Interviewer: The target is a 2Fe-2S iron-sulfur cluster binding domain-containing protein from Sphingomonadales.

Target sequence: MTAPPADFVVRLARSGATVAVGPADTILRALARAGVHIPHNCTAGICGICETRVLAGEPLHRDQIIDRCTTGARHRIMPCCSRSRSAELVLDL

Starting minibinder: LSRKEKIERFIELQSILHVLEEERDKFSLKEIAEIYNRLSKKLGLSRRESREINKEVNMEKKMKELRSKYSEKEIKEFYLKRAKKILGLN

The predicted pose of the binder on its target:
Amino acid sequence: MTAPPADFVVRLARSGATVAVGPADTILRALARAGVHIPHNCTAGICGICETRVLAGEPLHRDQIIDRCTTGARHRIMPCCSRSRSAELVLDL
Amino acid sequence: LSRKEKIERFIELQSILHVLEEERDKFSLKEIAEIYNRLSKKLGLSRRESREINKEVNMEKKMKELRSKYSEKEIKEFYLKRAKKILGLN
Repeated sequence: MTAPPADFVVRLARSGATVAVGPADTILRALARAGVHIPHNCTAGICGICETRVLAGEPLHRDQIIDRCTTGARHRIMPCCSRSRSAELVLDL
Repeated sequence: LSRKEKIERFIELQSILHVLEEERDKFSLKEIAEIYNRLSKKLGLSRRESREINKEVNMEKKMKELRSKYSEKEIKEFYLKRAKKILGLN
């Protein structure tokens, strides 16, 4: 059984800005409050529209799309539902 | 369905999802996915159509406009009631 991290920080590679993501929040919502809008639809990890590239850090996948067993999984995330195992997650935004 | 009707239904679907996001503690991801799939089917929207419409619609602006006119509680009650009606629930 793996405990999810309580808090983590998202770093936006293109702007250099950082956004904190609280335990009751999602990456998608935290970014939206900071003025960063990711395309999305289902918000439940089944449509893939929100997919974002991970440049650094370890995603904690909760979606139903990304094959966790592939090496590429570390470089992909569904921000609407997934979180981070690392204290910082760097996204290509 | 006309393009206009599809856009209106997309906005309705997304408004319901925005309200559900504020109540995320009450729903599992699996439950939200099921609600999304059922609403999308009833509204006649495919994932492909929704993806294309999503590029044209600014839902953040729409929700901001709603919040300027209505309380969060009023918006939530309206769209939860709409969701139940679309799904055939009472």

Designer: Nothing here is measured; all structures and effects on binding are computed predictions.

Interviewer: The first step is Q14R/R47Q. Binder Q14, in helix 1, hydrogen-bonds to target N41, while binder R47, in helix 3, bonds to the target's I46 backbone and rests against C47. What happens?

Designer: The modelled interaction gets weaker, and no reliable pose emerges. Either substitution could disturb hydrogen bonding to this target loop. The starting sequence remains the working design.

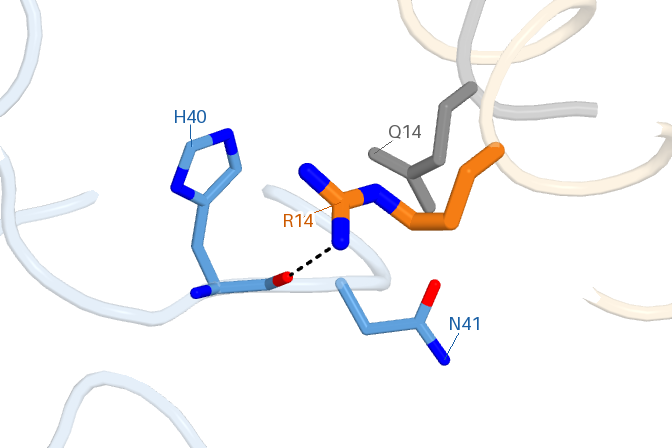
Q14R near target H40 and N41, with the old side chain gray, the new one orange and target residues blue. In every panel, a dashed line is a polar contact in that particular model; a bond that most other predictions lack is treated as absent in the text.

Interviewer: What about L29M/R47M? Binder L29, in helix 2, lies against target A44, R62 and C81.

Designer: Predicted binding is reduced, with the placement uncertain, so both are dropped. Methionine cannot reproduce arginine's side-chain hydrogen bond, though the change at 29 may also matter.

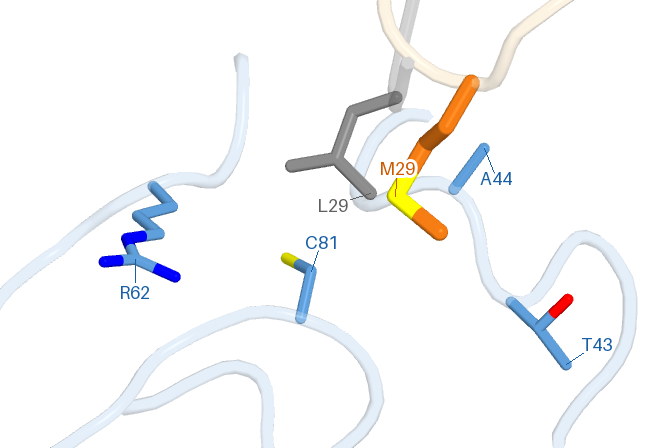
L29M beside target T43, A44, R62 and C81.

Interviewer: Next is E21L/R24M/I32P. Binder E21 forms a salt bridge with target R29, the binder's loop residue R24 bonds to the target backbone at T43 and C80, and binder I32 touches target A44.

Designer: This is expected to hurt, and it is set aside without a clear pose. Two polar side chains go at once, and proline may distort helix 2, so the cause cannot be singled out.

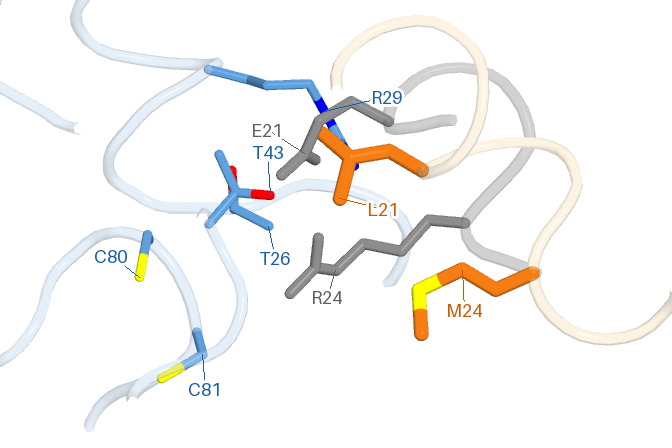
E21L and R24M overlaid on the earlier pose, near target R29, T43 and C80.

Interviewer: And I32M alone, at that contact with target A44?

Designer: It is predicted to be tolerated, and the working design keeps isoleucine. Methionine only grazes target T43 and A44, suggesting that a flexible nonpolar chain fits but adds little.

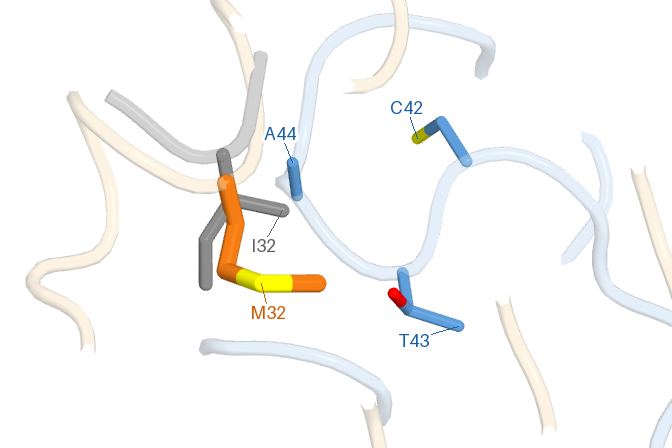
I32M beside target C42, T43 and A44.

Interviewer: L29E/A33R changes the leucine against target A44 and a helix 2 alanine against target I46. How does it fare?

Designer: The pair is predicted to be damaging and is not kept. No dependable pose results, but burying charges at two nonpolar contacts is plausibly costly.

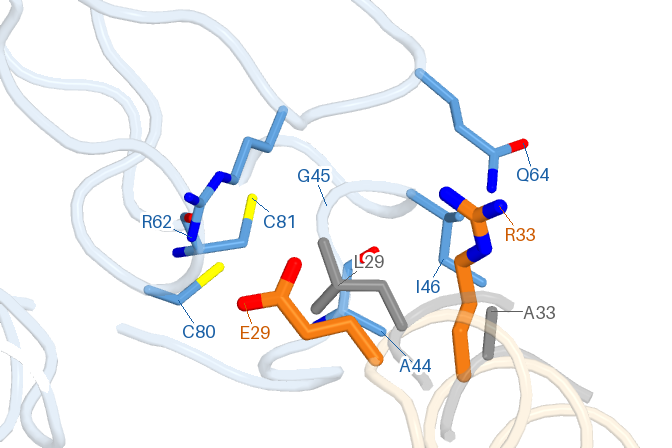
L29E and A33R overlaid on the earlier pose, near target A44, I46 and R62.

Interviewer: L29K/I32M/E60Y alters both helix 2 contacts with target A44, plus binder E60 in helix 4, which touches target H37.

Designer: Predicted binding falls and the pose is unresolved, so nothing carries forward. Since I32M is tolerated alone, suspicion falls on the lysine, which would sit near like-charged target R62, or on the tyrosine.

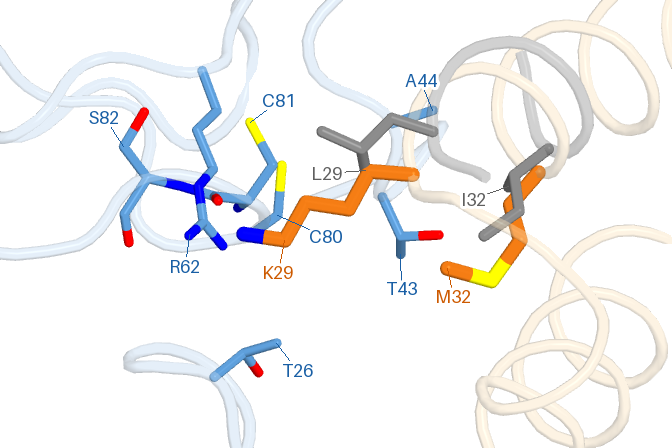
L29K and I32M overlaid on the earlier pose, near target A44, R62 and C81.

Interviewer: What does I32F/E60N do to those contacts with target A44 and H37?

Designer: It weakens the modelled interaction and is discarded. A rigid ring may fit less easily than methionine, but with no trustworthy pose and a second substitution, that is conjecture.

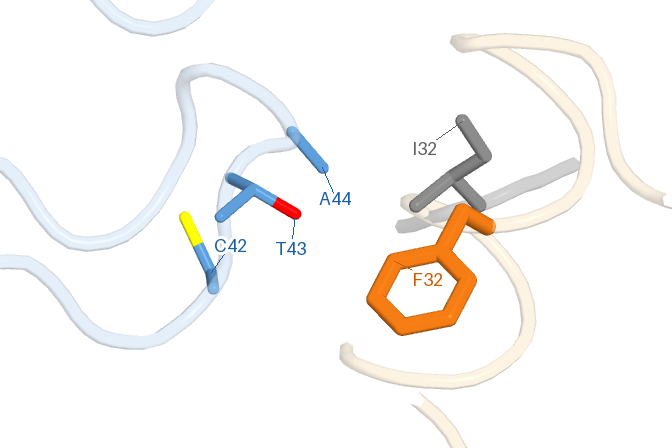
I32F beside target C42, T43 and A44.

Interviewer: Now L17F/Y36R/N37R. Binder L17 touches target C42. Binder Y36 hydrogen-bonds to target N41 and covers C42 and I46, while binder N37 just brushes target I46.

Designer: These are expected to hurt, and are left behind. The placement is uncertain, though trading an aromatic ring for a charge probably suits that nonpolar patch poorly.

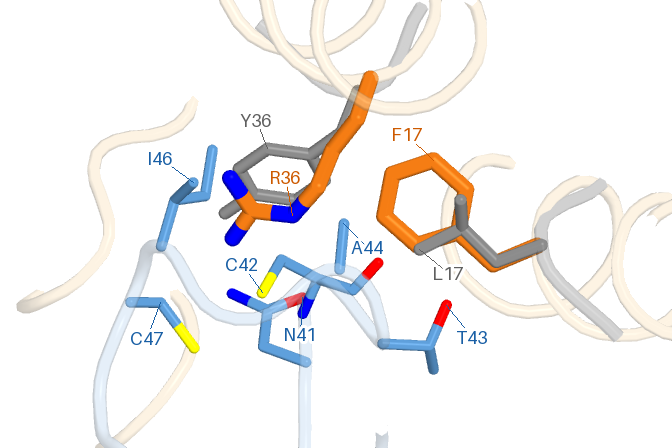
Y36R and L17F overlaid on the earlier pose, near target N41, C42 and I46.

Interviewer: And A33G/Y36R/E60I, where binder A33 and Y36 both meet target I46, and binder E60 meets target H37?

Designer: Predicted binding is reduced, without a settled pose, and the working design stands. Losing the tyrosine is again a candidate, but glycine also removes a methyl contact and can loosen a helix.

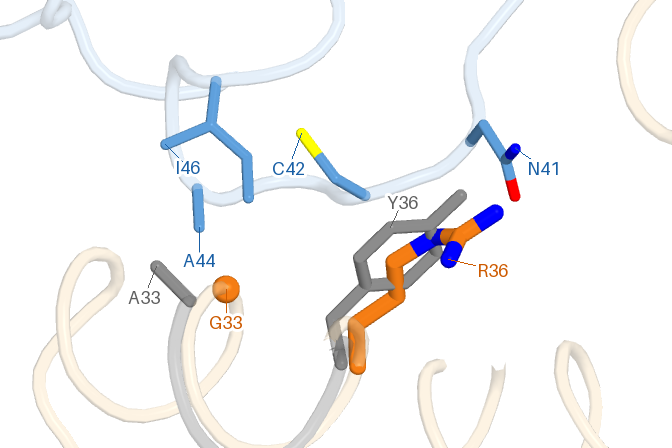
Y36R and A33G overlaid on the earlier pose, near target N41, C42 and I46.

Interviewer: Y36W puts a different aromatic where the tyrosine meets target N41, C42 and I46.

Designer: The modelled interaction gets weaker, so tyrosine stays. There is no reliable pose, but this substitution stands alone, so aromatic character is apparently not enough. Tyrosine's size or its hydroxyl probably matters.

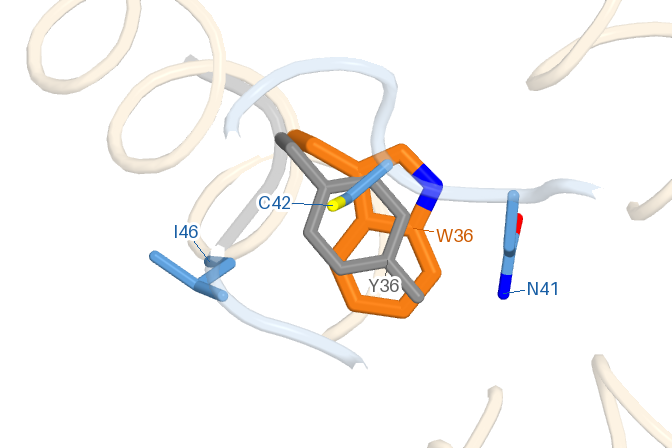
Y36W overlaid on the earlier pose, near target N41, C42 and I46.

Interviewer: How about L29F/N37K, replacing the leucine against target A44, R62 and C81 and the asparagine at the edge of target I46?

Designer: That is predicted to be damaging, and neither is retained. The ring may crowd the site, though the pose is too uncertain to tell and the lysine could contribute.

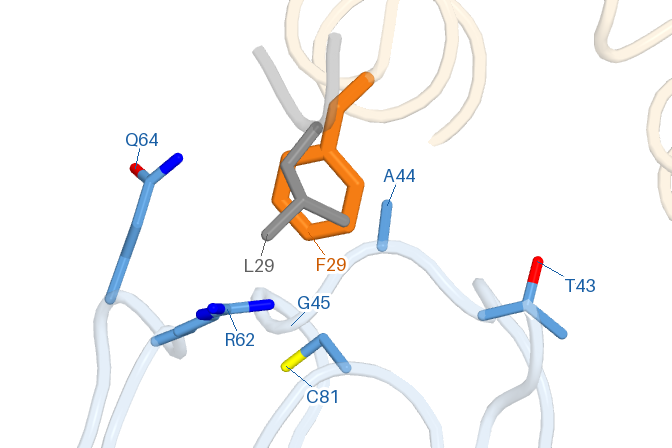
L29F among target A44, R62, Q64 and C81.

Interviewer: L29Y/N37W places aromatics at both of those contacts.

Designer: Predicted binding drops, again with no clear placement, and the pair is dropped. Both rings tried at 29 accompany losses, hinting at limited room, but neither is tested alone.

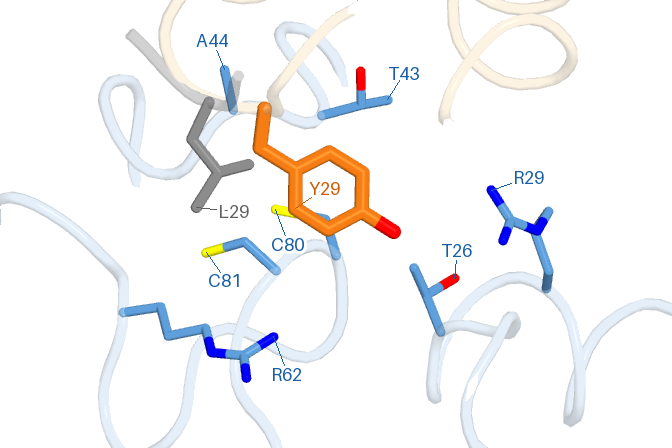
L29Y overlaid on the earlier pose, near target A44, R62 and C81.

Interviewer: Next is H18R in helix 1. The binder's histidine has no consistent contact with the target.

Designer: Predicted binding is improved, and this becomes the working design. R18 hydrogen-bonds to target H40. Its longer side chain likely reaches a partner that histidine cannot, while leaving the nonpolar contact residues in place.

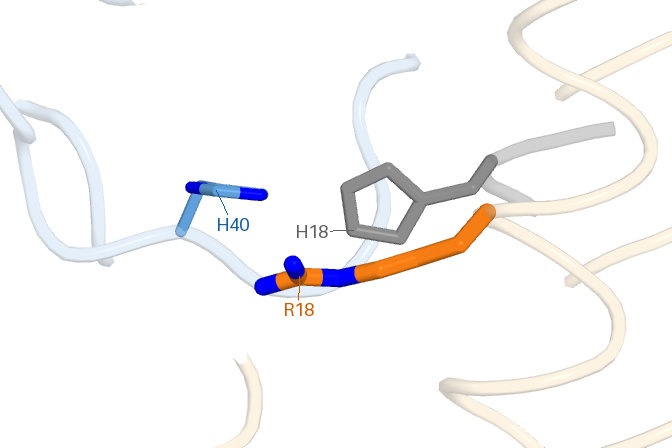
H18R beside target H40.

Interviewer: Then K30Y/S50V. Binder K30, in helix 2, makes no lasting target contact, and binder S50, in helix 3, skims target N41 and I49.

Designer: The pair is expected to hurt and is not adopted. No firm pose emerges, and such faint original contacts do not explain the loss.

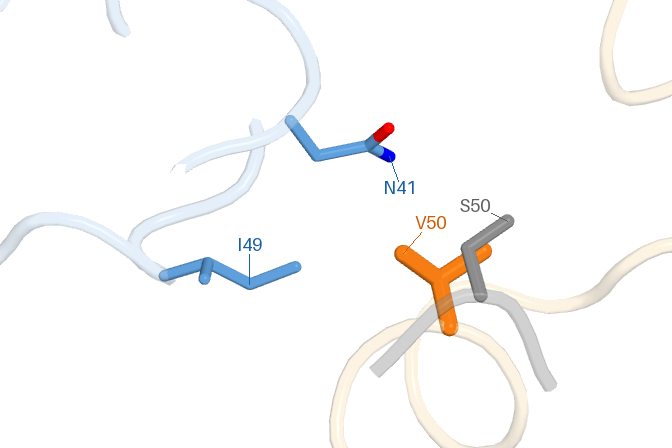
S50V beside target N41 and I49.

Interviewer: What about R51W? In the working design, this helix 3 arginine bonds to the target's C47 backbone and lies against I49.

Designer: The modelled interaction gets weaker, so arginine stays. Tryptophan still touches target I49, and binder E21 regains its salt bridge with target R29, but the backbone bond is gone. Packing alone seemingly cannot replace it.

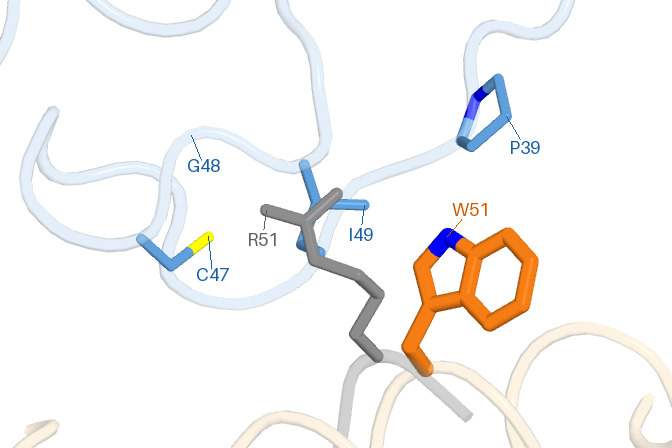
R51W near target P39, C47, G48 and I49.

Interviewer: Q14M/K30Y replaces the glutamine that bonds to target N41, along with that lysine lacking a steady contact.

Designer: Predicted binding is sharply reduced, with no dependable pose, and both are dropped. Methionine gives up the hydrogen bonds, but K30Y is now part of two losses, so the blame cannot be pinned on position 14.

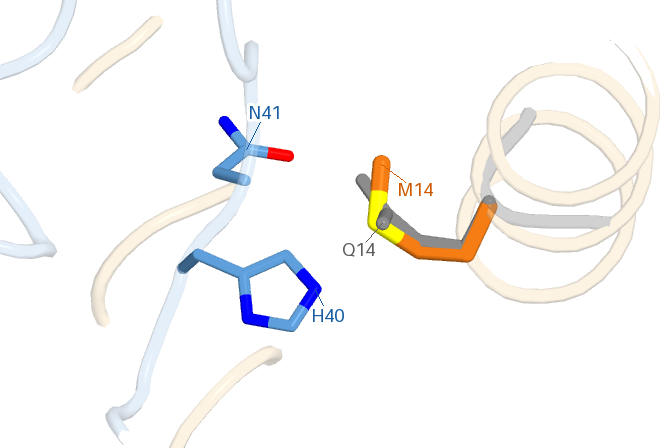
Q14M overlaid on the earlier pose, near target H40 and N41.

Interviewer: And R24T/N54S? Binder R24 bonds to the target backbone at T43 and C80, and binder N54, in helix 3, to the backbone at target H40.

Designer: This is predicted to be damaging, leaving the working design as it is. The pose is unresolved, but the shorter side chains may fall short of their partners.

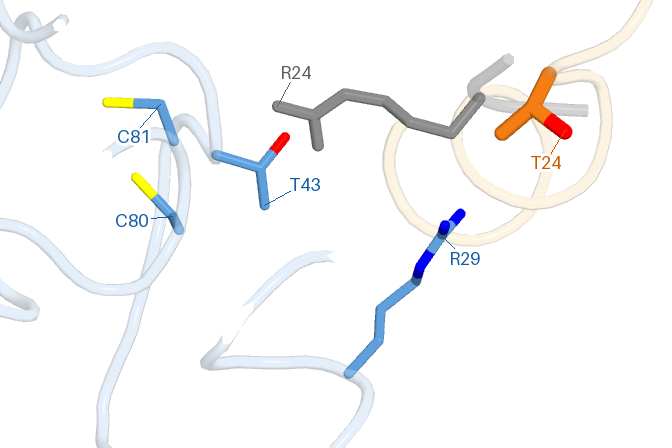
R24T overlaid on the earlier pose, near target R29, T43 and C80.

Interviewer: Consider Q14M/L29I/K61R. Binder Q14 bonds to target N41, binder L29 touches target A44, R62 and C81, and binder K61, in helix 4, has no steady partner.

Designer: The modelled interaction gets much stronger, and all three enter the working design. The pose shifts. Binder M14 rests on target N41 and C47, binder I29 meets target A44, I46 and Q64, and binder L17 gains contact with target C42 and I46. Binder R18 switches its hydrogen bond from target H40 to N41, while binder R24 loses its backbone bonds and binder R61 stays out of steady contact.

Closer nonpolar packing around the target's cysteine-rich loop probably outweighs the lost bonds. No single substitution can take the credit, and Q14M's opposite outcomes suggest that its partners matter.

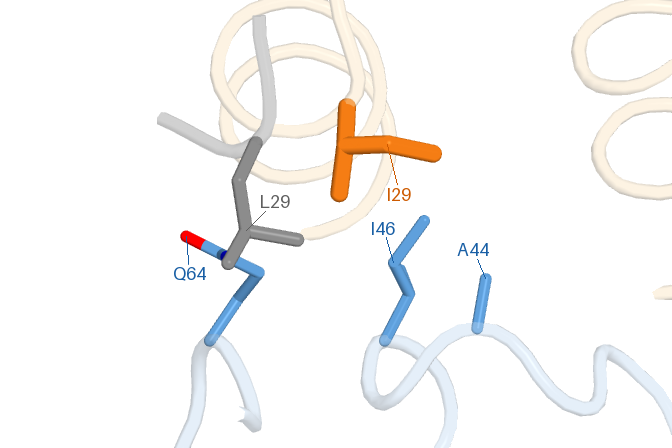
L29I near target A44, I46 and Q64, with the old binder overlaid on the new pose.

Interviewer: What about E21L/E34S? Binder E21 now lies against target C42, and binder E34, in helix 2, has no regular target contact.

Designer: Predicted binding is greatly improved, and both are kept. Binder L21 settles on target A44, while binder S34 makes no steady contact. Binder N54 gains hydrogen bonds to the target's H40 backbone and N41, and binder R51 loses contact with target G48.

Leucine plausibly suits this nonpolar spot better than a glutamate with no salt bridge, although S34 may contribute indirectly. The earlier loss involving E21L came in a different pose, alongside R24M/I32P.

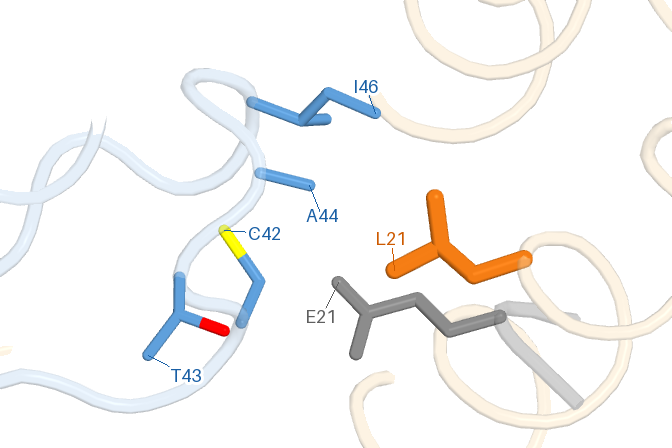
E21L near target C42, T43, A44 and I46.

Interviewer: Which design comes out best overall?

Designer: This one, carrying Q14M/H18R/E21L/L29I/E34S/K61R. Its predicted binding is far better than the starting design's, and its interface is modelled with confidence.

Final sequence: LSRKEKIERFIELMSILRVLLEERDKFSIKEIASIYNRLSKKLGLSRRESREINKEVNMERKMKELRSKYSEKEIKEFYLKRAKKILGLN

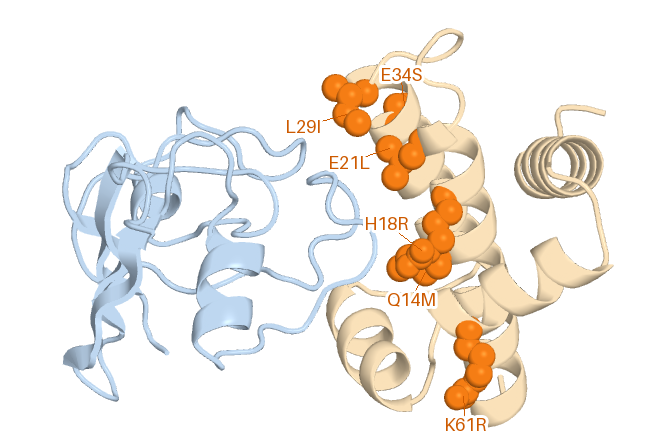
The whole final complex, with the target pale blue, the binder pale orange and side chains that differ from the start as orange spheres.

Interviewer: So what does this target want from a binder?

Designer: The predictions favor nonpolar cover over its loop from N41 to I49. Target I46 is central, surrounded by binder L17, I29, I32, A33 and Y36. Binder M14 covers target N41 and C47, binder L21 meets target A44, and binder F10 lies on target I49. Aliphatic side chains suit 14, 17, 21, 29 and 32, with a small residue at 33 and tyrosine at 36.

Around that patch, the predictions favor hydrogen-bonding side chains: binder R18 to target N41, binder N54 to target H40 and N41, and binder R51 to the target backbone, now at I49. Binder R47 touches target G48, and both variants replacing it fare worse, although it ends up near like-charged target R76.

The clearest things to avoid are tryptophan at binder positions 36 and 51, each predicted to hurt alone. Charges at 29, 33 or 36, rings at 29 or 32, proline at 32 and tyrosine at 30 also look unfavorable, but that evidence comes only from combinations tried before the pose shifts.